User: The target is a plasmid stabilization protein from Hyphomicrobiales, possibly one domain of it: MIVVLTNEAKADLERIGDFIAADNPRRAETFIAELLDRCLRLAEMPQAYPLIPRYEQSGIRRRPYENYLVFYRVTQTRVEILHILNGAQDYESILFPQS
The starting binder is this nanobody: QVQLQESGGGLEQAGDSLRLSCAASGLFSSAFTLGWFRQAPGKEREFVAYIYGSGGSTYYTNSVKGRFTISRDNAKNTVYLQMNSLKPEDTAVYYCARAWILSTAGAVEDVDYWGQGTQVTVSS

Computed backbone of the complex, before any changes:
């Protein structure tokens, strides 16, 4: 099973890295590497983390790592990383915008 | 801005060795996966080798395993491909590649940035 990042998730990684690097460039490098490793390891047990409460029918799961949540979806062949967002922000509005 | 600069290509005879280098620039360069792909005339670009930033795990296509070695120097943000026991079948343009993740056998569509390529020609 392969792991893929959406363009949105790549943009999230850049934003997170830039935020940390403003204060600690070395930690930004190590933290981004840690997040990428956690994304890759999702393929080992793709359904290990819970679905988002109240949005279970979306199929989107969330994996915590420090202050961040990795949002992903599992298909027959892929783990798709959709977003990586701070857990304190209103991530439901980002993931589930009103039409 | 991300830039990838390859060097070290050339003309060699079968059985010889060659070392390719690629200098990578841009933020978080040490966190990214770096790798090499190659494209022979009339063929699709194919995976050769890649190395993760975290942990330094390496992966090789079967046809080069045991002959080619990928390595990186994070102080210089440079990835190397040591190519030993060259064969005429290794003749191709070699491209440096950078990706957030290459979790399969190096799918081309997962590469985020490409270098301009360096020609390797191996004569019998």
């Amino acid at each position: 099973m392969i792991v893929v990042l959406t363009n949105e998730a790549k943009a999230d990684l850049e934003r997170i890295g830039d935020f940390i690097a403003a204060d600690n460039p070395r930690r930004a490098e190590t933290f981004i590497a840690e997040l990428l490793d956690r994304c890759l390891r999702l393929a080992e047990m793709p359904q290990a983390y819970p679905l988002i409460p109240r949005y279970e029918q979306s199929g989107i799961r969330r994996r915590p790592y420090e202050n961040y949540l990795v949002f992903y979806r599992v298909t027959q062949t892929r783990v798709e990383i959709l977003h990586i967002l701070n857990g304190a922000q209103d991530y439901e509005s980002i993931l589930f915008p009103q039409s | 801005q991300v830039q990838l600069q390859e060097s070290g290509g050339g003309l060699e005879q079968a059985g010889d060795s060659l070392r390719l280098s690629c200098a990578a620039s841009g933020l978080f360069s040490s966190a990214f996966t770096l790798g090499w792909f190659r494209q022979a005339p009339g063929k699709e670009r194919e995976f050769v080798a890649y190395i993760y930033g975290s942990g330094g795990s390496t992966y090789y296509t079967n046809s080069v395993k045991g002959r080619f070695t990928i390595s990186r120097d994070n102080a210089k943000n440079t990835v190397y491909l040591q190519m030993n026991s060259l064969k005429p079948e290794d003749t191709a343009v070699y491209y440096c590649a950078r990706a957030w993740i290459l979790s399969t056998a190096g799918a081309v569509e997962d590469v985020d940035y490409w270098g301009q390529g360096t020609q390797v020609t191996v004569s019998s």
How does it sit?

Reply: All structures and binding effects here are computed, not measured. Numbering runs sequentially along each chain, without an antibody scheme.

The nanobody covers a mostly helical face. In CDR1, Phe28 rests on target Gly17 and Ala28, Ser30 hydrogen-bonds to target Glu29, and Ala31 meets target Ile32 and Ala33. CDR2's Tyr52 touches target Leu40. In CDR3, Trp100 and Ile101 cover a greasy patch around target Leu5 and Leu36, Thr104 touches target Ile2, and Asp112 forms a salt bridge with target Lys10.

This design is our reference until a step improves on it. Changes always refer to the binder.

User: What does serine 54 to leucine do?

Reply: It is predicted to be harmless. Serine grazes target Ala33, while leucine lies against Ala33, Glu34 and Asp37. The extra contact brings no clear gain, so serine stays.

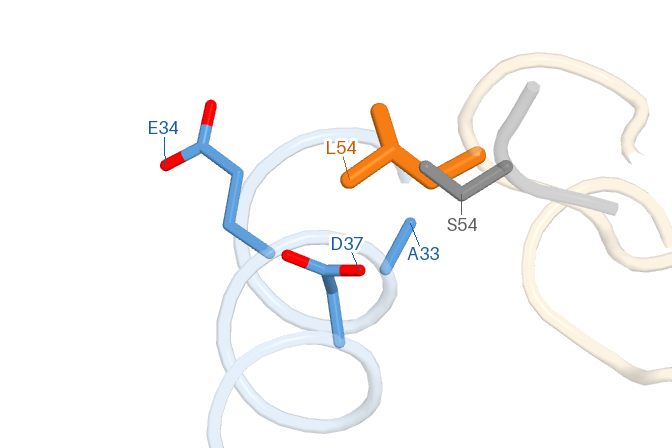
Serine 54 to leucine near target Ala33, Glu34 and Asp37, with the old side chain gray, the new orange and target residues blue. These views use one predicted model apiece and draw its polar contacts as dashes; the discussion ignores those that don't recur across predictions.

User: And serine 54 to methionine, tryptophan 100 to arginine and threonine 104 to tryptophan together?

Reply: That is predicted to be very harmful, leaving no reliable binding arrangement. Putting a charge where Trp100 covers target Leu5, Leu13 and Leu36 may be costly, but the three changes cannot be separated.

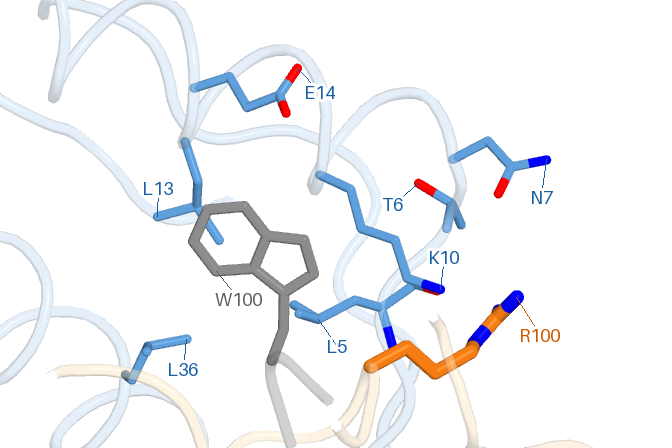
Tryptophan 100 to arginine, overlaid on the earlier pose, near target Leu5, Lys10, Leu13 and Leu36.

User: Isoleucine 101 to tyrosine?

Reply: This change is predicted to be very harmful. Isoleucine nestles against target Leu5, Leu36 and Leu40; with tyrosine, the binder's placement becomes uncertain. The larger, polar-tipped ring probably fits this patch poorly.

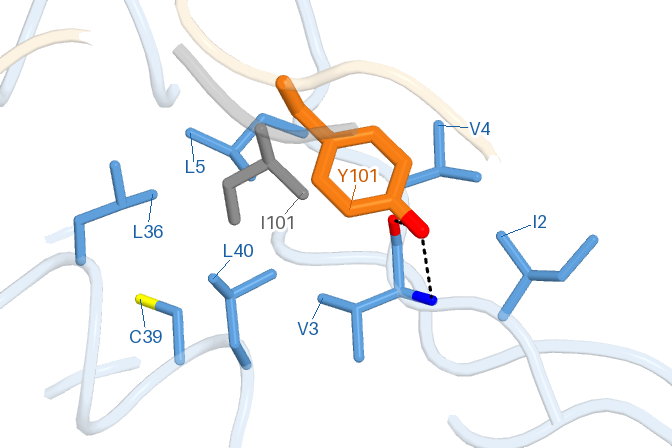
Isoleucine 101 to tyrosine beside target Leu5, Leu36 and Leu40.

User: How about serine 54 to valine, serine 103 to asparagine and threonine 104 to valine?

Reply: The trio is predicted to be harmless. Val54 meets target Ala33 and Asp37, and Asn103 touches target Ile2 and hydrogen-bonds to Val3's backbone. However, position 104 lets go of target Ile2, and Ile101 of target Leu36. Gains and losses may cancel, and the reference stands.

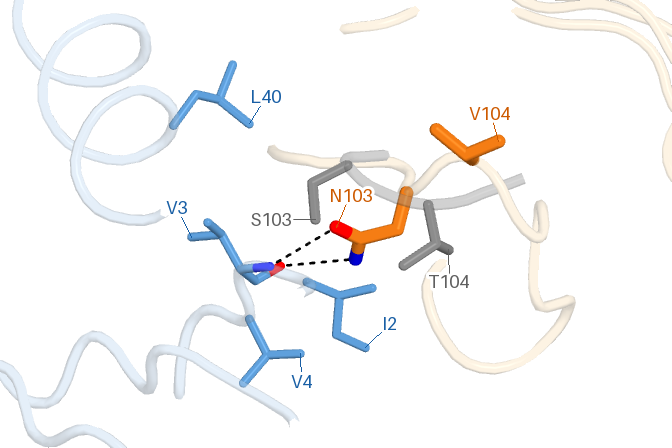
Serine 103 to asparagine and threonine 104 to valine near target Ile2 and Val3.

User: Serine 30 to glutamate?

Reply: It is predicted to be harmful. Glutamate gains a salt bridge with target Arg26 but gives up serine's hydrogen bonds to target Glu29, apparently a poor trade.

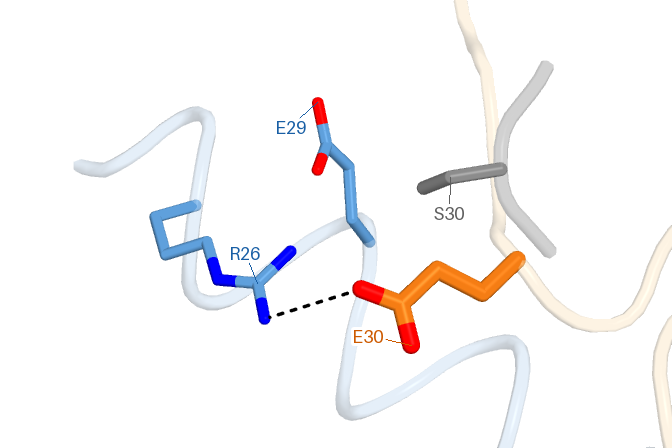
Serine 30 to glutamate near target Arg26 and Glu29.

User: What about aspartate 112 to serine?

Reply: That one is predicted to be very harmful. Serine cannot form the salt bridge to target Lys10, which may be why no convincing complex emerges.

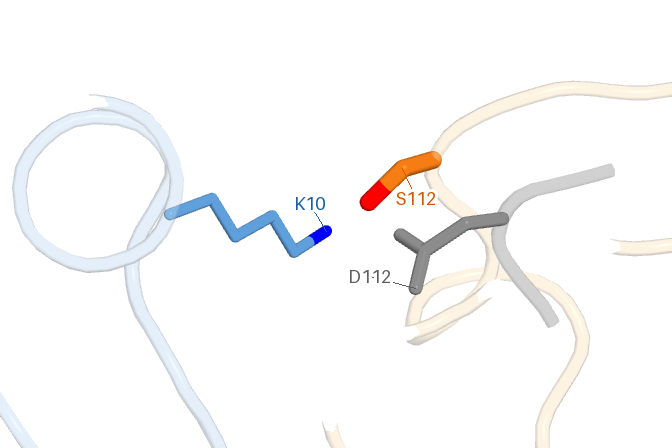
Aspartate 112 to serine beside target Lys10.

User: Tyrosine 52 to phenylalanine, with aspartate 110 to glutamate and aspartate 112 to glutamate?

Reply: Together they are predicted to be very harmful. Yet Phe52 still touches target Leu40, Glu110 only brushes target Ile2 and Val4, and Glu112 still pairs with target Lys10. The contacts do not explain the drop.

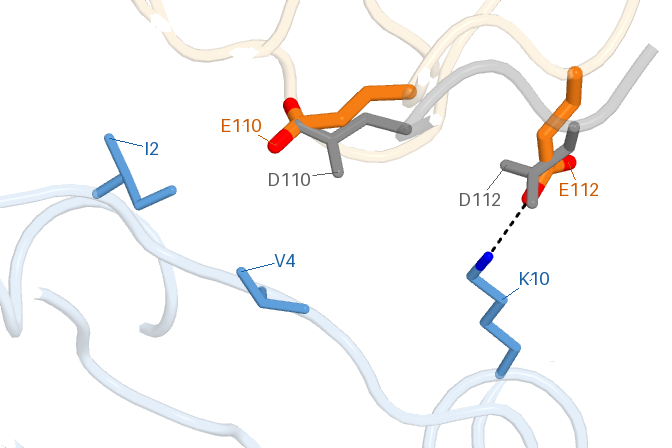
Aspartates 110 and 112 to glutamate near target Ile2, Val4 and Lys10.

User: Aspartate 112 to glycine?

Reply: Glycine is predicted to be very harmful, with no dependable pose. Like serine, it removes the charge facing target Lys10, though aspartate's exact shape could matter too.

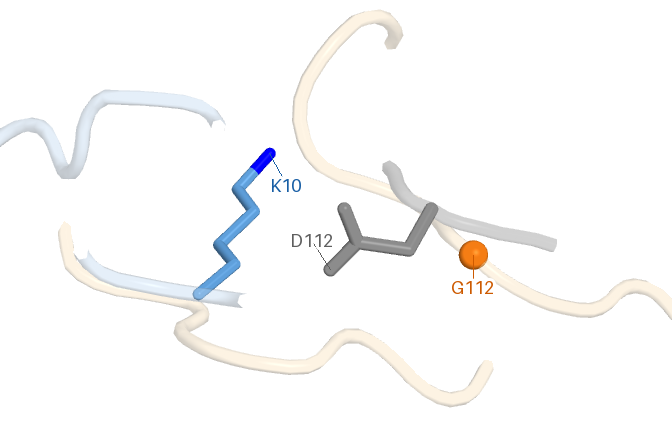
Aspartate 112 to glycine beside target Lys10.

User: Phenylalanine 28 to serine?

Reply: This too is predicted to be very harmful, and the binder finds no settled position. The ring covers target Gly17 and Ala28, whose smallness probably leaves a space that serine cannot fill.

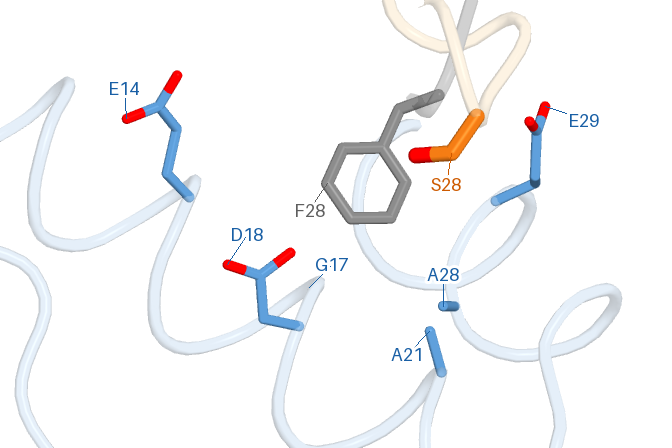
Phenylalanine 28 to serine, overlaid on the earlier pose, near target Gly17, Ala21 and Ala28.

User: Tyrosine 52 to arginine?

Reply: It is predicted to be helpful, and the reference now carries Arg52. Both side chains lie against target Leu40, and Phe28 loses a backbone hydrogen bond to target Glu29, so the contacts leave the gain unexplained.

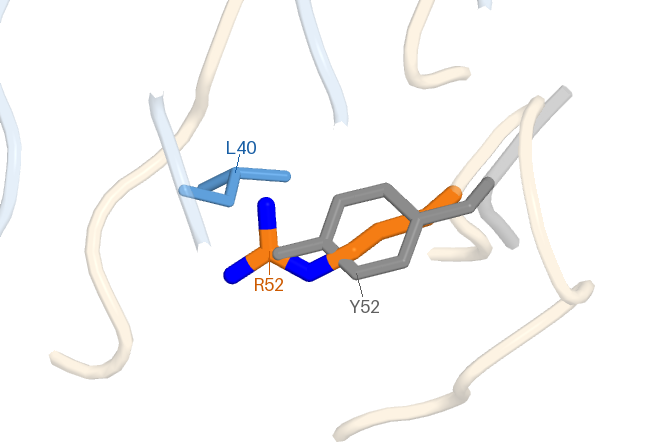
Tyrosine 52 to arginine beside target Leu40.

User: Serine 30 to valine?

Reply: Valine is predicted to be harmful. It still touches target Glu29 but loses the hydrogen bonds, as glutamate does, suggesting that serine's hydroxyl matters here.

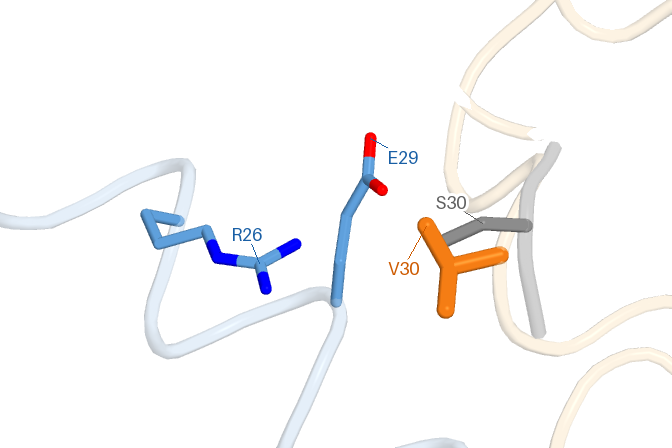
Serine 30 to valine near target Arg26 and Glu29.

User: In CDR1, leucine 27 to arginine?

Reply: This step is predicted to be helpful, so Arg27 joins the reference. Leucine hardly reaches target Asp18, whereas arginine forms salt bridges with both Glu14 and Asp18, a likely source of the gain. Binder Ser54 also settles against target Ala33.

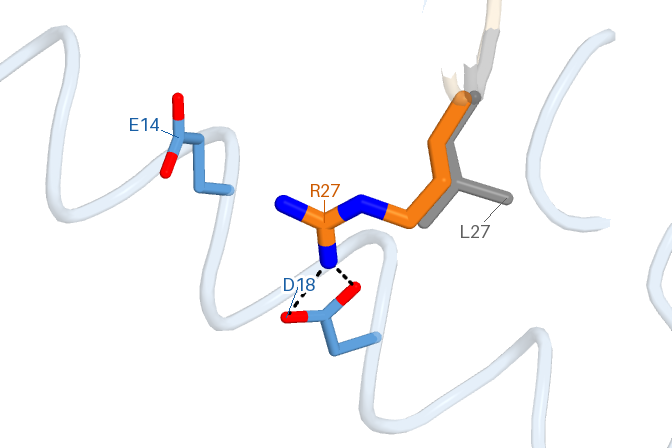
Leucine 27 to arginine near target Glu14 and Asp18.

User: Arginine 27 to lysine, phenylalanine 28 to arginine and tryptophan 100 to valine?

Reply: The combination is predicted to be harmless and is not carried forward. Lys27 keeps both salt bridges. Arg28 pairs with the same acids while covering target Gly17 and Ala28. Val100 loses target Leu13, Glu14 and Ile32, but binder Phe32 now meets target Ile32 and Leu36. These new contacts may offset the missing tryptophan.

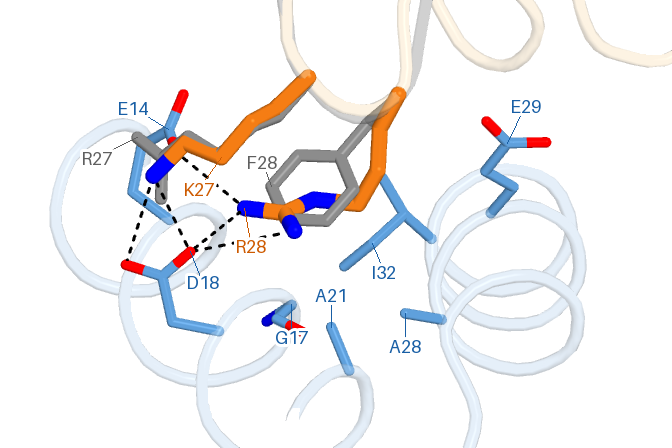
Arginine 27 to lysine and phenylalanine 28 to arginine near target Glu14, Gly17, Asp18 and Ala28.

User: Aspartate 110 to leucine?

Reply: It is predicted to be very harmful, yielding no trustworthy pose. Aspartate only skims target Lys10, so direct contact explains little. Its charge or its influence on CDR3's shape might matter.

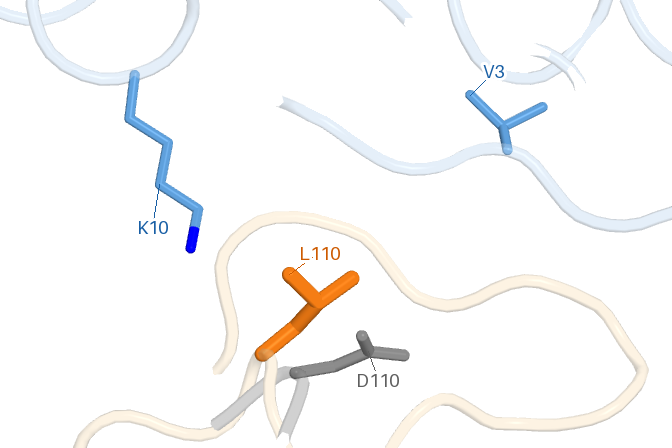
Aspartate 110 to leucine near target Val3 and Lys10.

User: Serine 29 to valine, serine 54 to leucine and serine 103 to phenylalanine?

Reply: This set is predicted to be helpful, and all three enter the reference. Val29, like serine, grazes target Glu29. Leu54 extends contact from target Ala33 to Asp37, while position 103 leaves target Ile2. Elsewhere, Arg52 gains a salt bridge with target Asp37 and Leu102 reaches target Leu40, though Ser30, Trp100 and Ile101 each lose some contact. Leu54 alone is neutral in the starting design, so no single change can take the credit.

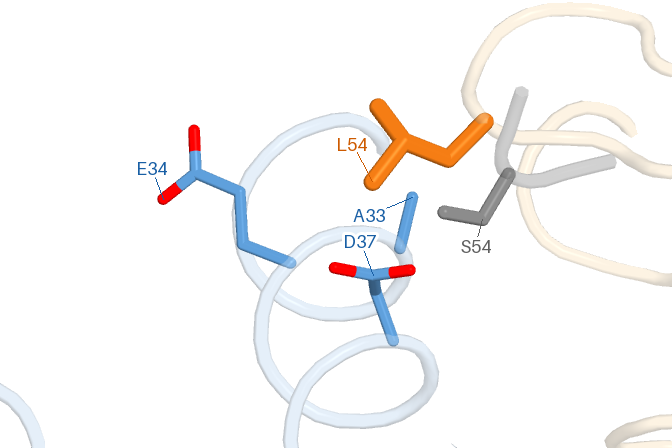
Serine 54 to leucine near target Ala33, Glu34 and Asp37.

User: Arginine 27 to leucine, leucine 54 to serine and threonine 104 to alanine?

Reply: These are predicted to be very harmful together. The salt bridges from position 27 to target Glu14 and Asp18 vanish, as does Arg52's to target Asp37. Ser54 barely reaches the helix, and Ala104 loses target Ile2. New hydrophobic contacts from Ile101 and Phe103 apparently cannot compensate.

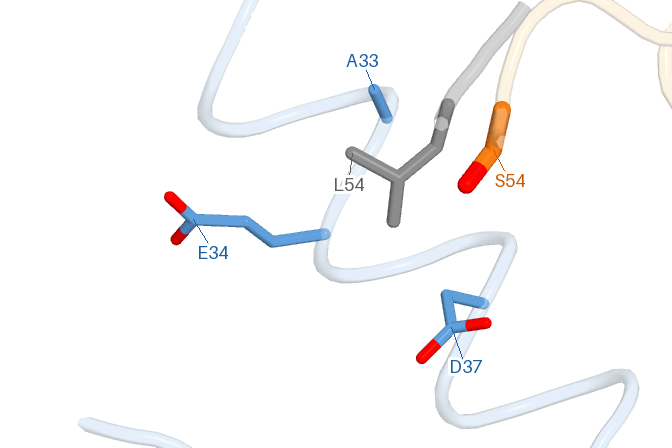
Leucine 54 to serine near target Ala33, Glu34 and Asp37.

User: Phenylalanine 28 to glycine, serine 30 to threonine and leucine 54 to phenylalanine?

Reply: The step is predicted to be very harmful, with no credible placement. Removing the ring over target Gly17 and Ala28 is a plausible cause, given the result with Ser28, but the other changes may contribute.

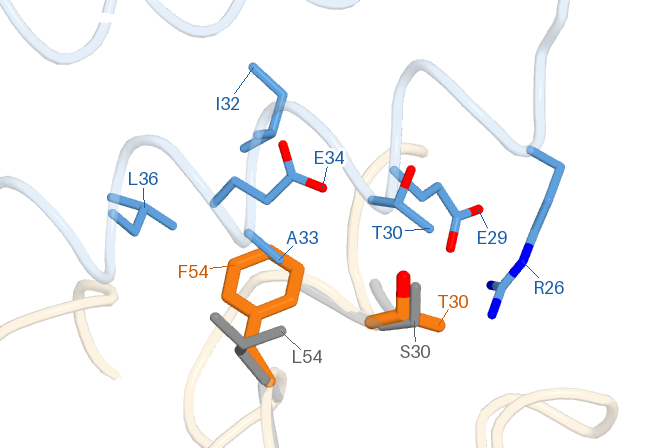
Serine 30 to threonine and leucine 54 to phenylalanine, overlaid on the earlier pose, near target Glu29, Ala33 and Glu34.

User: Which design comes out best overall?

Reply: The one carrying Arg27, Val29, Arg52, Leu54 and Phe103. It is predicted to bind far better than the start, with a confidently modelled interface.

Its sequence is: QVQLQESGGGLEQAGDSLRLSCAASGRFVSAFTLGWFRQAPGKEREFVAYIRGLGGSTYYTNSVKGRFTISRDNAKNTVYLQMNSLKPEDTAVYYCARAWILFTAGAVEDVDYWGQGTQVTVSS

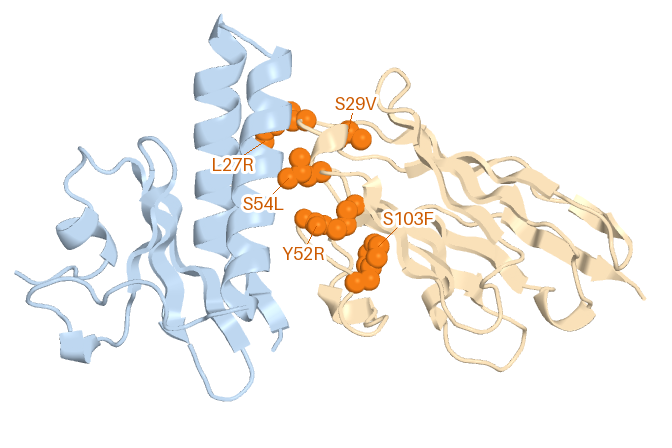
The final complex, target pale blue and binder pale orange, with side chains that differ from the start as orange spheres.

User: So what does this target want from a binder?

Reply: The predictions favor a hydrophobic center flanked by matched charges. Trp100, Ile101 and Leu102 cover the patch around target Leu5, Leu36 and Leu40, although valine can serve at 100 alongside other changes. Position 28 wants a large side chain over target Gly17 and Ala28, and position 30 a serine bonding to target Glu29. Position 27 suits a positive charge facing target Glu14 and Asp18, and position 52 an arginine, which can reach target Asp37 with Leu54 alongside.

The predictions argue against shrinking Phe28, putting tyrosine at 101, replacing Ser30 with glutamate or valine, or removing the charge of Asp110 or Asp112, even though neither aspartate is among the final design's main contacts.